Designing a minibinder against an EthD domain-containing protein

The chemical problem at this site is fitting a helical binder to a surface assembled mostly from loops, where nonpolar side chains lie among exposed backbone groups and a few polar and charged residues. The target is an EthD domain-containing protein from Pleosporineae, possibly just one domain of it, and the binder has 66 residues. All structures and binding outcomes here are computed, and none has been checked by experiment.

Target sequence: MAKKFEGQRIKGDEQDPVYLVLNGKLRHIATPDIYKALFGDGEWKFSTVQQALVDNFPKGPVLDFPTPLAKGFDDPVYLIDQGKKRWIKSEDAFNRYGFAWNKITNIGAITSIIPDGEEIE

Starting binder: NNKKPSKKEIERDERIYIKLQKKLTKLEIAVAQGGSEETRKQLAIVRGLARIYAARRRRAAEQAAQ

Structure prediction before any mutation:
């Protein structure tokens, strides 16, 4: 797995899906609304690659949670992923994945209900 | 293609499901009584989470019936 792709958004040149490379796997960004919820309302940024690269790249679960960037009352910011909250360990990590600071939703005490997932560095 | 969950995972998911349902009920009442934009956002989030854990609960029940 090529870690140098980590955090990049990739689209194959023959198909419409856009993916985020997260933990070495392509995570399909389910809809334009999910894209905006992760990366902001600006112009879409992604690298177009040969479709064969996408077809042979390991796939993970889809990114389909409508409010994926969340925090509670304290400083930590999380990615809500497959029903778990994944702590994004630093501003550098947050920025490396291209996540949008203005898309973080404060969910207050709801953070205590959501189980922890694998952290994001 | 999902892996079969452990008994411990099923029990944890059930506790989470129960907490989510209790929170959902409280938020639905608060919104019906004129909830803020913040309350409506929280309701949407809890609904999304509740759907995830309801689906996990259904899959566990289906696997137990096999």
């Amino acid at each position: 797995m090529a870690k140098k792709f980590e955090g990049q958004r990739i689209k194959g040149d023959e198909q419409d899906p856009v993916y985020l490379v997260l933990n070495g796997k392509l995570r399909h960004i389910a809809t334009p609304d999910i894209y905006k919820a992760l990366f902001g309302d600006g112009e879409w940024k992604f690298s177009t690659v040969q479709q064969a690269l996408v077809d042979n790249f390991p796939k993970g679960p889809v990114l389909d949670f409508p409010t994926p960037l969340a925090k509670g009352f304290d400083d930590p910011v999380y990615l809500i992923d497959q029903g778990k909250k994944r702590w994004i360990k630093s501003e550098d990590a947050f920025n490396r994945y291209g996540f949008a600071w203005n898309k973080i939703t404060n969910i207050g005490a709801i953070t205590s209900i959501i189980p922890d997932g694998e952290e994001i560095e | 293609n999902n892996k079969k969950p452990s008994k411990k995972e099923i029990e944890r998911d059930e506790r989470i499901y129960i907490k989510l349902q209790k929170k959902l009920t409280k938020l639905e009442i608060a919104v019906a009584q004129g909830g803020s934009e913040e309350t409506r956002k929280q309701l949407a989030i809890v609904r999304g989470l509740a759907r995830i854990y309801a689906a996990r609960r259904r899959r566990a029940a289906e696997q137990a019936a096999q």

In the starting model, binder helix 1 lays I16 against target P115, and L20 and K23 against target I113, while its R12 sits near the like charge of target K84. Helix 2 contributes Q42, I45, V46, L49, I52 and Y53, which between them meet target F65, T67, G83, I107, I110, I114 and P115. Each variant is made from the running best and compared with it, beginning with this design.

1. Consider I52R, which is predicted to worsen binding. Binder I52, on helix 2, rests against target F65 and G83. Arginine gives up both contacts, instead forming a salt bridge with target D64 and both touching and hydrogen bonding to Q82. These polar interactions compete with water, and apparently do not repay what is lost. I52 stays.

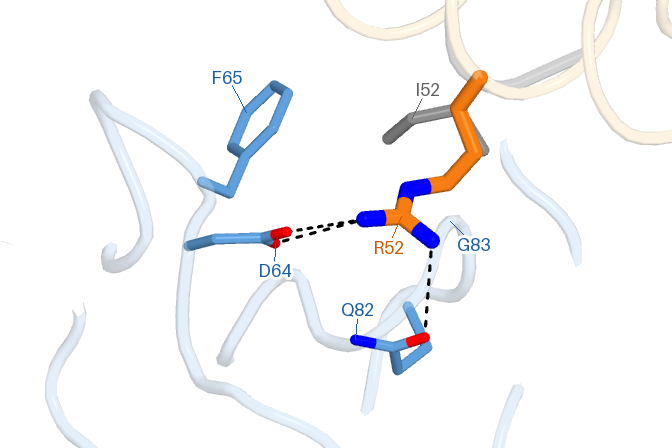
I52R beside target D64, F65, Q82 and G83, with the old side chain in gray, the new one in orange and target residues in blue. Each close-up shows one of several predicted models, with close polar atoms joined by dashes; the discussion ignores those that don't recur across predictions.

2. The I45N variant is predicted to be a much weaker binder than the running best. The isoleucine, also on helix 2, contacts target F65, T67 and I107. With asparagine, the model cannot place the binder reliably. A small polar amide is probably a poor substitute for hydrocarbon between a phenyl ring and an isoleucine, so the mutation is dropped.

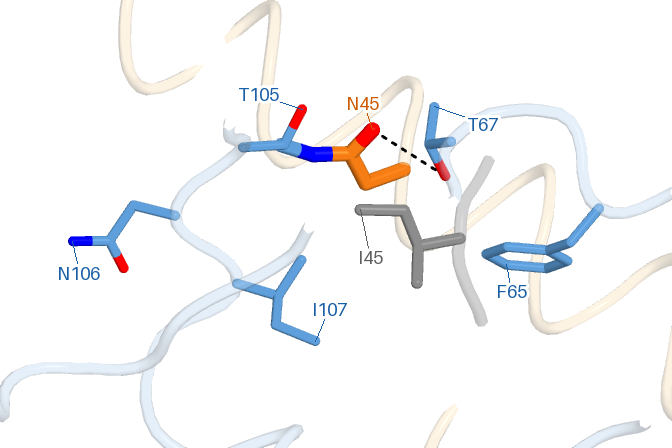
I45N with target F65, T67, T105, N106 and I107.

3. According to the structural model, I16L decreases binding to the target. Leucine still touches target P115 from helix 1, but binder L20 and K23 lose I113, and Y53 loses P115. A new contact between binder K41 and target T105 appears elsewhere. The two isomers branch at different carbons, which may be enough to change how the binder sits. I16 is retained.

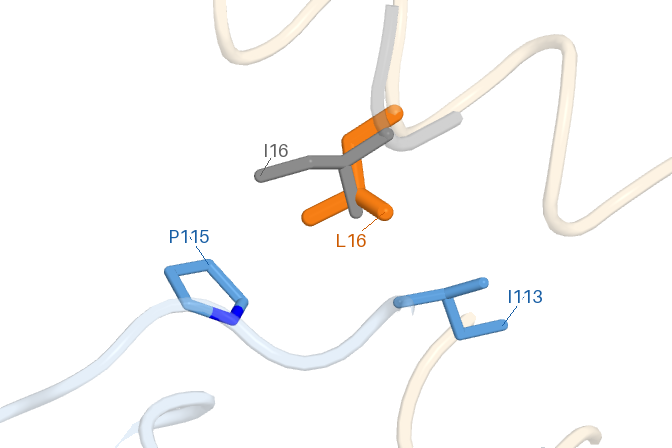
I16L next to target I113 and P115.

4. If the binder takes on I45Y, its engagement with the target will likely be impaired. Tyrosine keeps the contacts with target F65, T67 and I107, adds I110 and hydrogen bonds to the T67 backbone. Those contacts alone do not explain the decline. One possibility is that the hydroxyl is costly to bury or constrains how the ring settles. The starting design remains the running best.

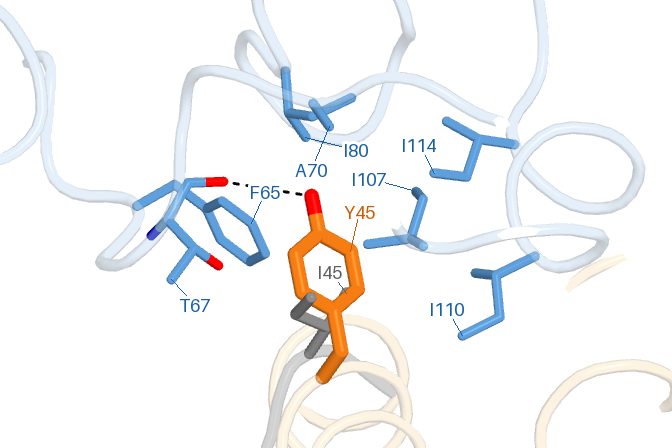
I45Y among target F65, T67, A70, I80, I107, I110 and I114.

5. For the I52N variant, binding to the target probably deteriorates sharply. Isoleucine covers target F65 and G83, whereas the asparagine variant has no dependable bound arrangement. Its short, polar side chain may neither cover that surface nor reach a useful hydrogen bond partner. It is not kept.

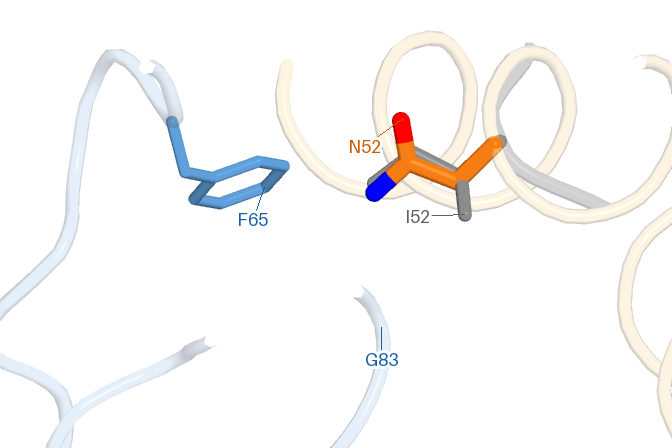
I52N facing target F65 and G83.

6. Consider I52A, which is expected to worsen binding greatly. Again the prediction fails to settle on a complex. Alanine is nonpolar and suits helices, so the likely problem is size: one methyl group cannot span target F65 and G83 as isoleucine does. I52 stays in place.

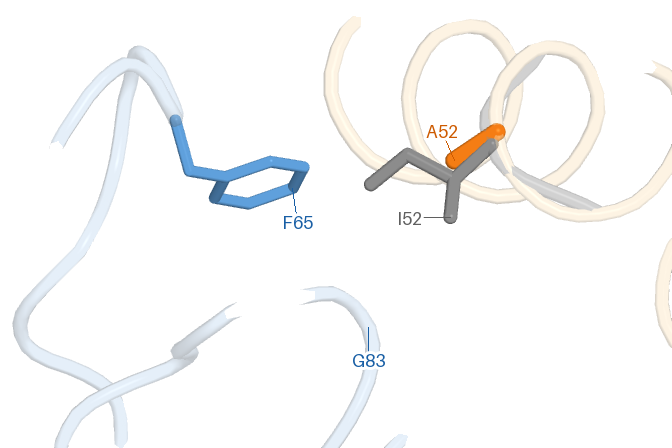
I52A laid onto the earlier design's pose, with target F65 and G83.

7. The I16D variant comes out in the model as a far weaker binder than the running best. The isoleucine that lies on target P115 becomes a carboxylate, and the binder's position becomes uncertain. A proline ring offers no hydrogen bond donor to make up for the water that aspartate would shed, which plausibly accounts for the loss. The mutation is discarded.

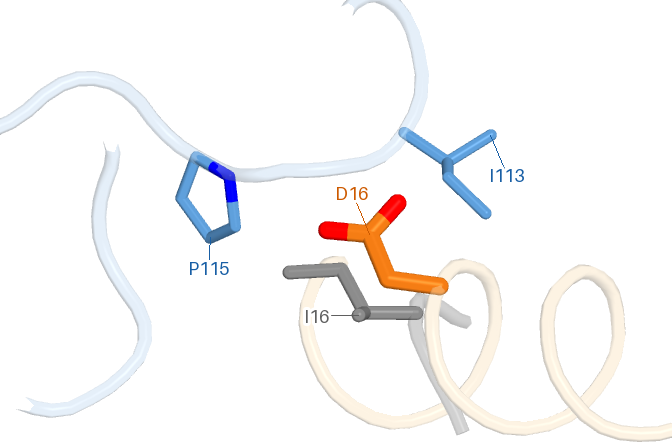
I16D near target I113 and P115.

8. According to the structural model, L49K greatly decreases binding to the target. Binder L49 sits on helix 2 against target F65 and I114, and with lysine no trustworthy docking emerges. The likely cause is a positive charge pushed into nonpolar surroundings with nothing to neutralize it. L49 is retained.

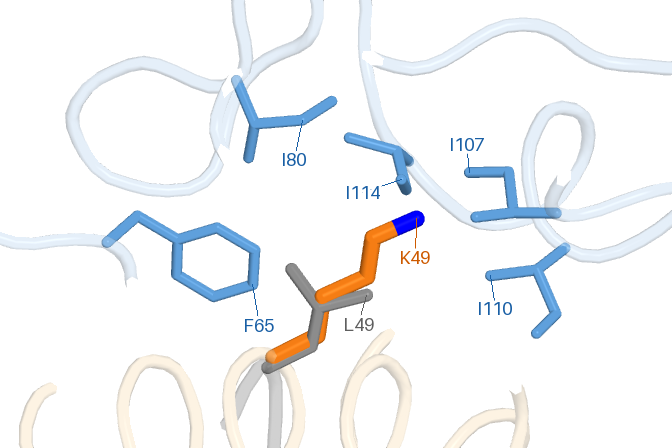
L49K laid onto the earlier design's pose, with target F65, I80, I107, I110 and I114.

9. If the binder takes on G48A, its engagement with the target will likely be enhanced. Glycine at this helix 2 position only grazes target F65, while the added methyl fits against both F65 and P66. Alanine also favors helix formation more than glycine does, which may contribute. Although binder K23 loses its contact with target I113, G48A is carried forward as the running best.

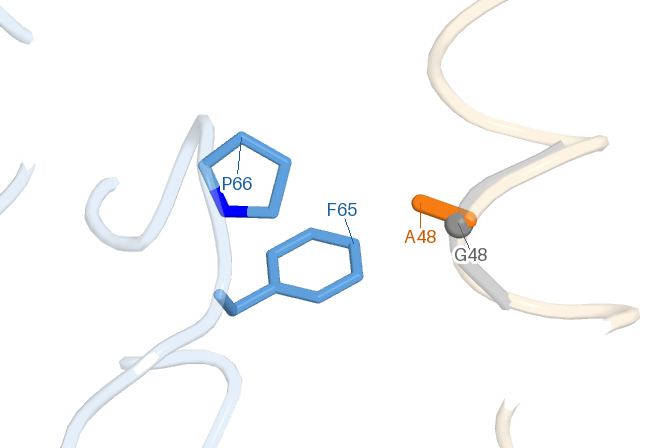
G48A against target F65 and P66.

10. For the K23Y variant, binding to the target probably deteriorates. In the running best, this helix 1 lysine only brushes target I110 and I113. Tyrosine makes fuller contact with both, which looks sensible for an aromatic ring beside two isoleucines, so the contacts leave the result unexplained. K23 stays.

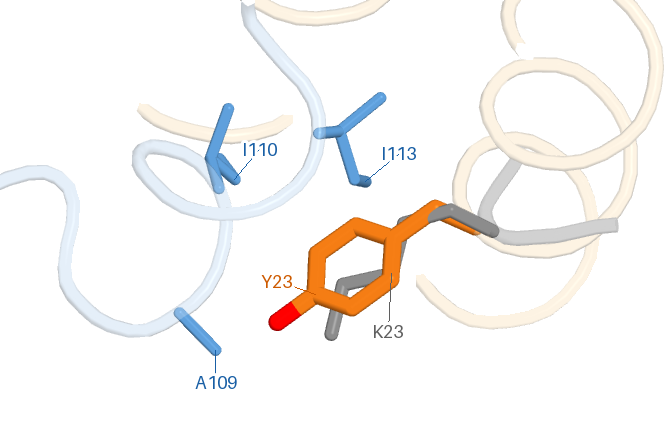
K23Y alongside target A109, I110 and I113.

11. Consider L49K, now with A48 present, which is predicted to worsen binding severely. Leucine still lies against target F65 and I114, and replacing it again leaves the model without a credible complex. The neighboring alanine evidently does not offset the presumed cost of burying a charge. The running best is unchanged.

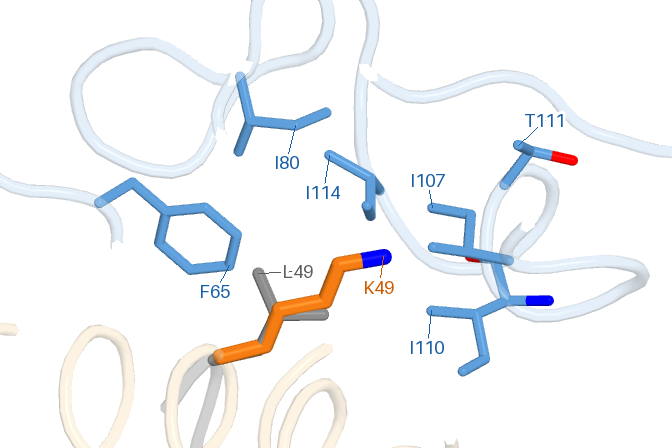
L49K laid onto the earlier design's pose, with target F65, I80, I107, I110, T111 and I114.

12. The I45F variant is predicted to be a stronger binder than the running best. With A48 present, I45 contacts target I107 and I110. Phenylalanine keeps both and extends to F65, A70, I80 and I114, apparently filling a nonpolar pocket. On helix 1, binder K19 now meets target I113, and K23 meets I110 and I113. The contrast with I45Y suggests that the hydroxyl is a liability, but tyrosine was tried without A48, so the comparison is imperfect. G48A/I45F becomes the running best.

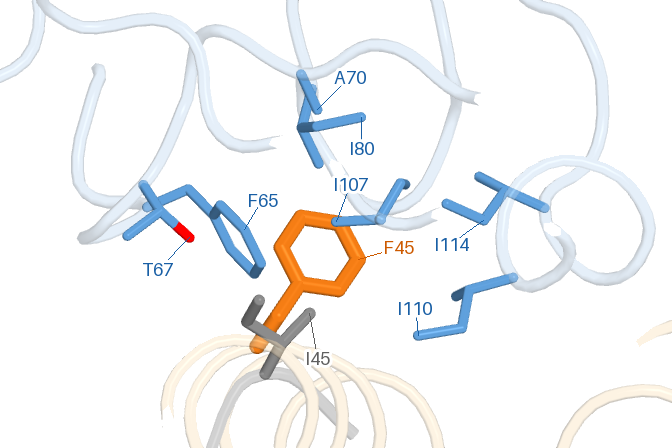
I45F among target F65, T67, A70, I80, I107, I110 and I114.

13. According to the structural model, K4R leaves binding to the target essentially unaffected. The position is in a loop near the binder's N terminus, and neither side chain makes a lasting contact with the target. The swap also conserves the positive charge, so little changes. It is not adopted.

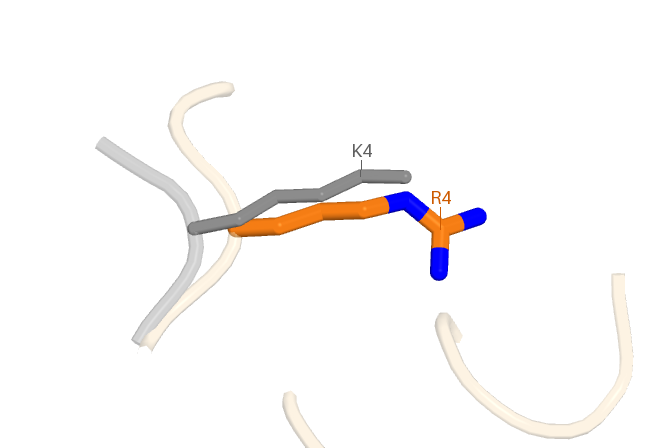
K4R, with no target residue close enough to be drawn.

14. If the binder takes on R57A, its engagement with the target will likely be preserved. Neither arginine nor alanine at this helix 2 position consistently reaches the target, which is presumably why removing a long, charged side chain matters so little. The running best keeps R57.

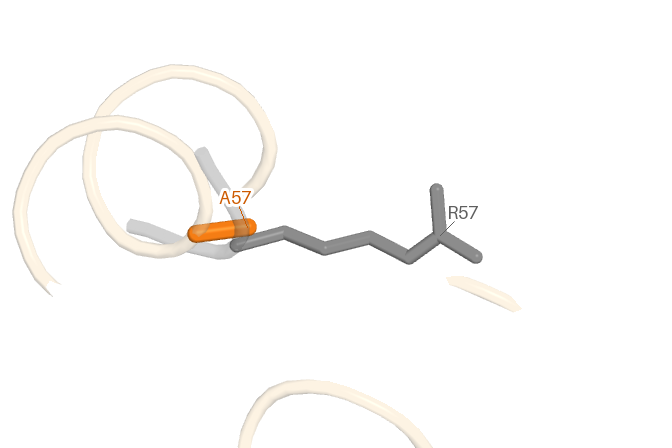
R57A, with no target residue within drawing range.

15. For the V46A variant, binding to the target probably persists about unchanged. Valine on helix 2 leans on target I110, and alanine scarcely reaches it. That contact seems dispensable, perhaps because binder K23, Q42 and F45 also cover I110 in the running best. With no gain, V46 stays.

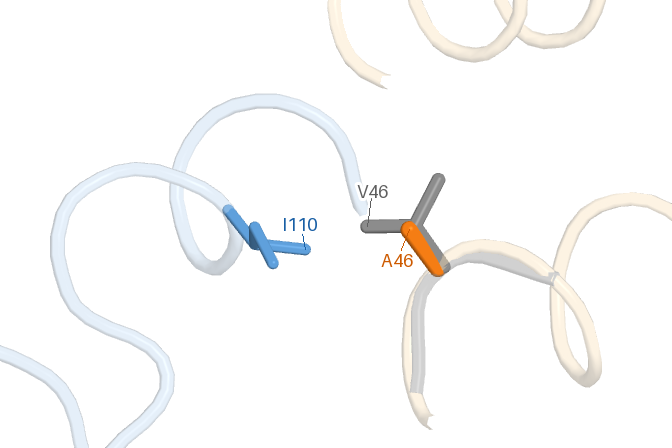
V46A beside target I110.

16. Consider Q42R, which is expected to leave binding much as it is. Both side chains lie along target I107 and I110 from helix 2, and arginine adds hydrogen bonds to the side chain and backbone of N106. Such bonds may do little more than replace bonds to water. The mutation is not carried forward.

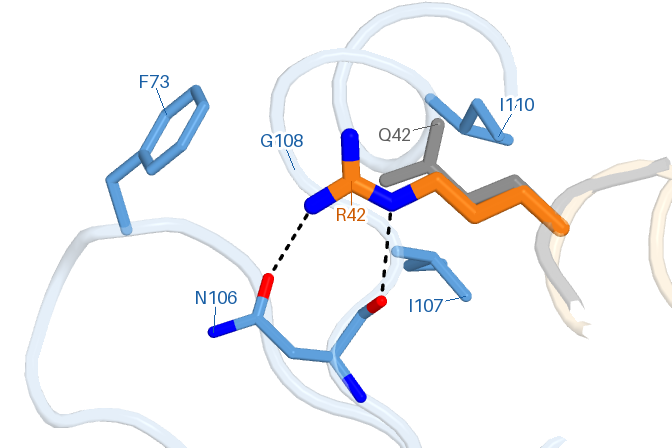
Q42R with target F73, N106, I107, G108 and I110.

17. The E38I variant is, in predicted binding, hardly different from the running best. Glutamate and isoleucine alike only skim target N106 from helix 2, so the new hydrocarbon has little to bury itself against. Binder Q42 gains a hydrogen bond to the N106 backbone, without evident benefit. E38 is retained.

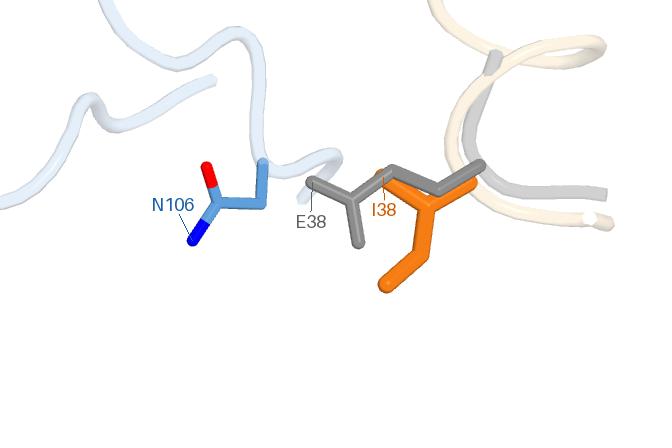
E38I near target N106.

18. According to the structural model, I52H leaves binding to the target about the same. Histidine gives up target F65, keeps G83, adds Q82 and hydrogen bonds to the backbone of both Q82 and G83. Binder L49 meanwhile loses its contact with G83. A compact ring with well-placed hydrogen bonds may just balance the lost packing, although A48 and F45, absent from the earlier variants here, could also make the position more forgiving. I52 stays.

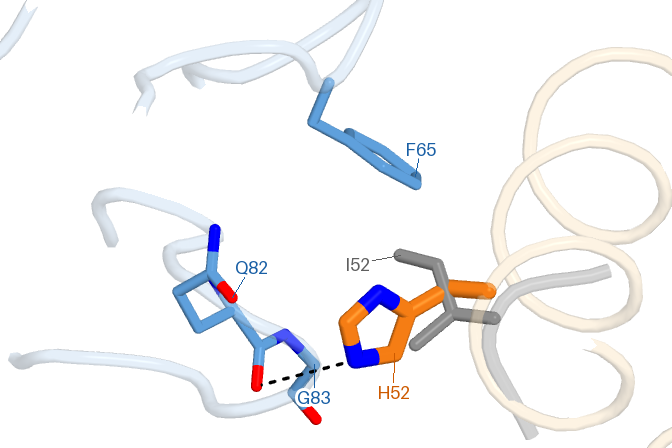
I52H with target F65, Q82 and G83.

The best design overall is G48A/I45F, which is predicted to bind far better than the starting design and has a confidently modelled interface.

Final binder: NNKKPSKKEIERDERIYIKLQKKLTKLEIAVAQGGSEETRKQLAFVRALARIYAARRRRAAEQAAQ

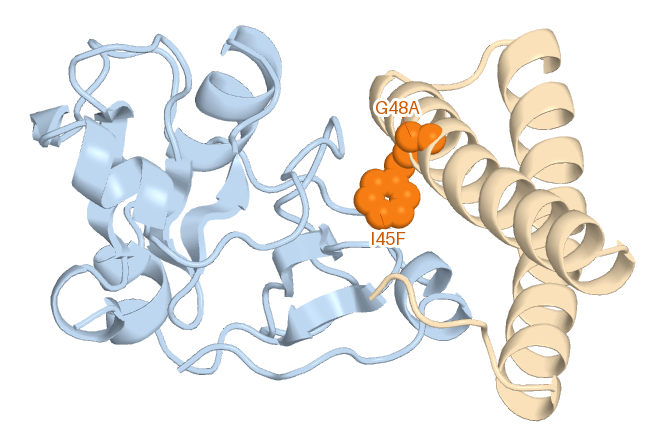
The whole final complex, with the target in pale blue, the binder in pale orange and the side chains that differ from the start as orange spheres.

The predictions favor a binder that closely covers the nonpolar surface around target F65, mainly from helix 2. Position 45 does best with phenylalanine, which reaches target F65, A70, I80, I107, I110 and I114. Position 48 prefers alanine to glycine against F65 and P66, and position 49 favors leucine over a charged side chain at F65 and I114. Position 52 seems to need both bulk and fit beside G83: isoleucine serves, and histidine matches it in the final background. On helix 1, isoleucine is the favored residue tried at position 16, against target P115. Binder L20 on I113 and Y53, with its hydrogen bond to the G83 backbone, complete the modelled interface, though neither was varied.

The predictions argue most strongly against charge at 16 or 49, asparagine at 45 or 52, and alanine at 52. They also disfavor leucine at 16, tyrosine at 23 or 45, and arginine at 52. Positions 4, 38, 42, 46 and 57 tolerate the mutations tried. Added hydrogen bonds and a salt bridge bring no net predicted gain in these variants, while both gains come from adding nonpolar volume where the target has room for it.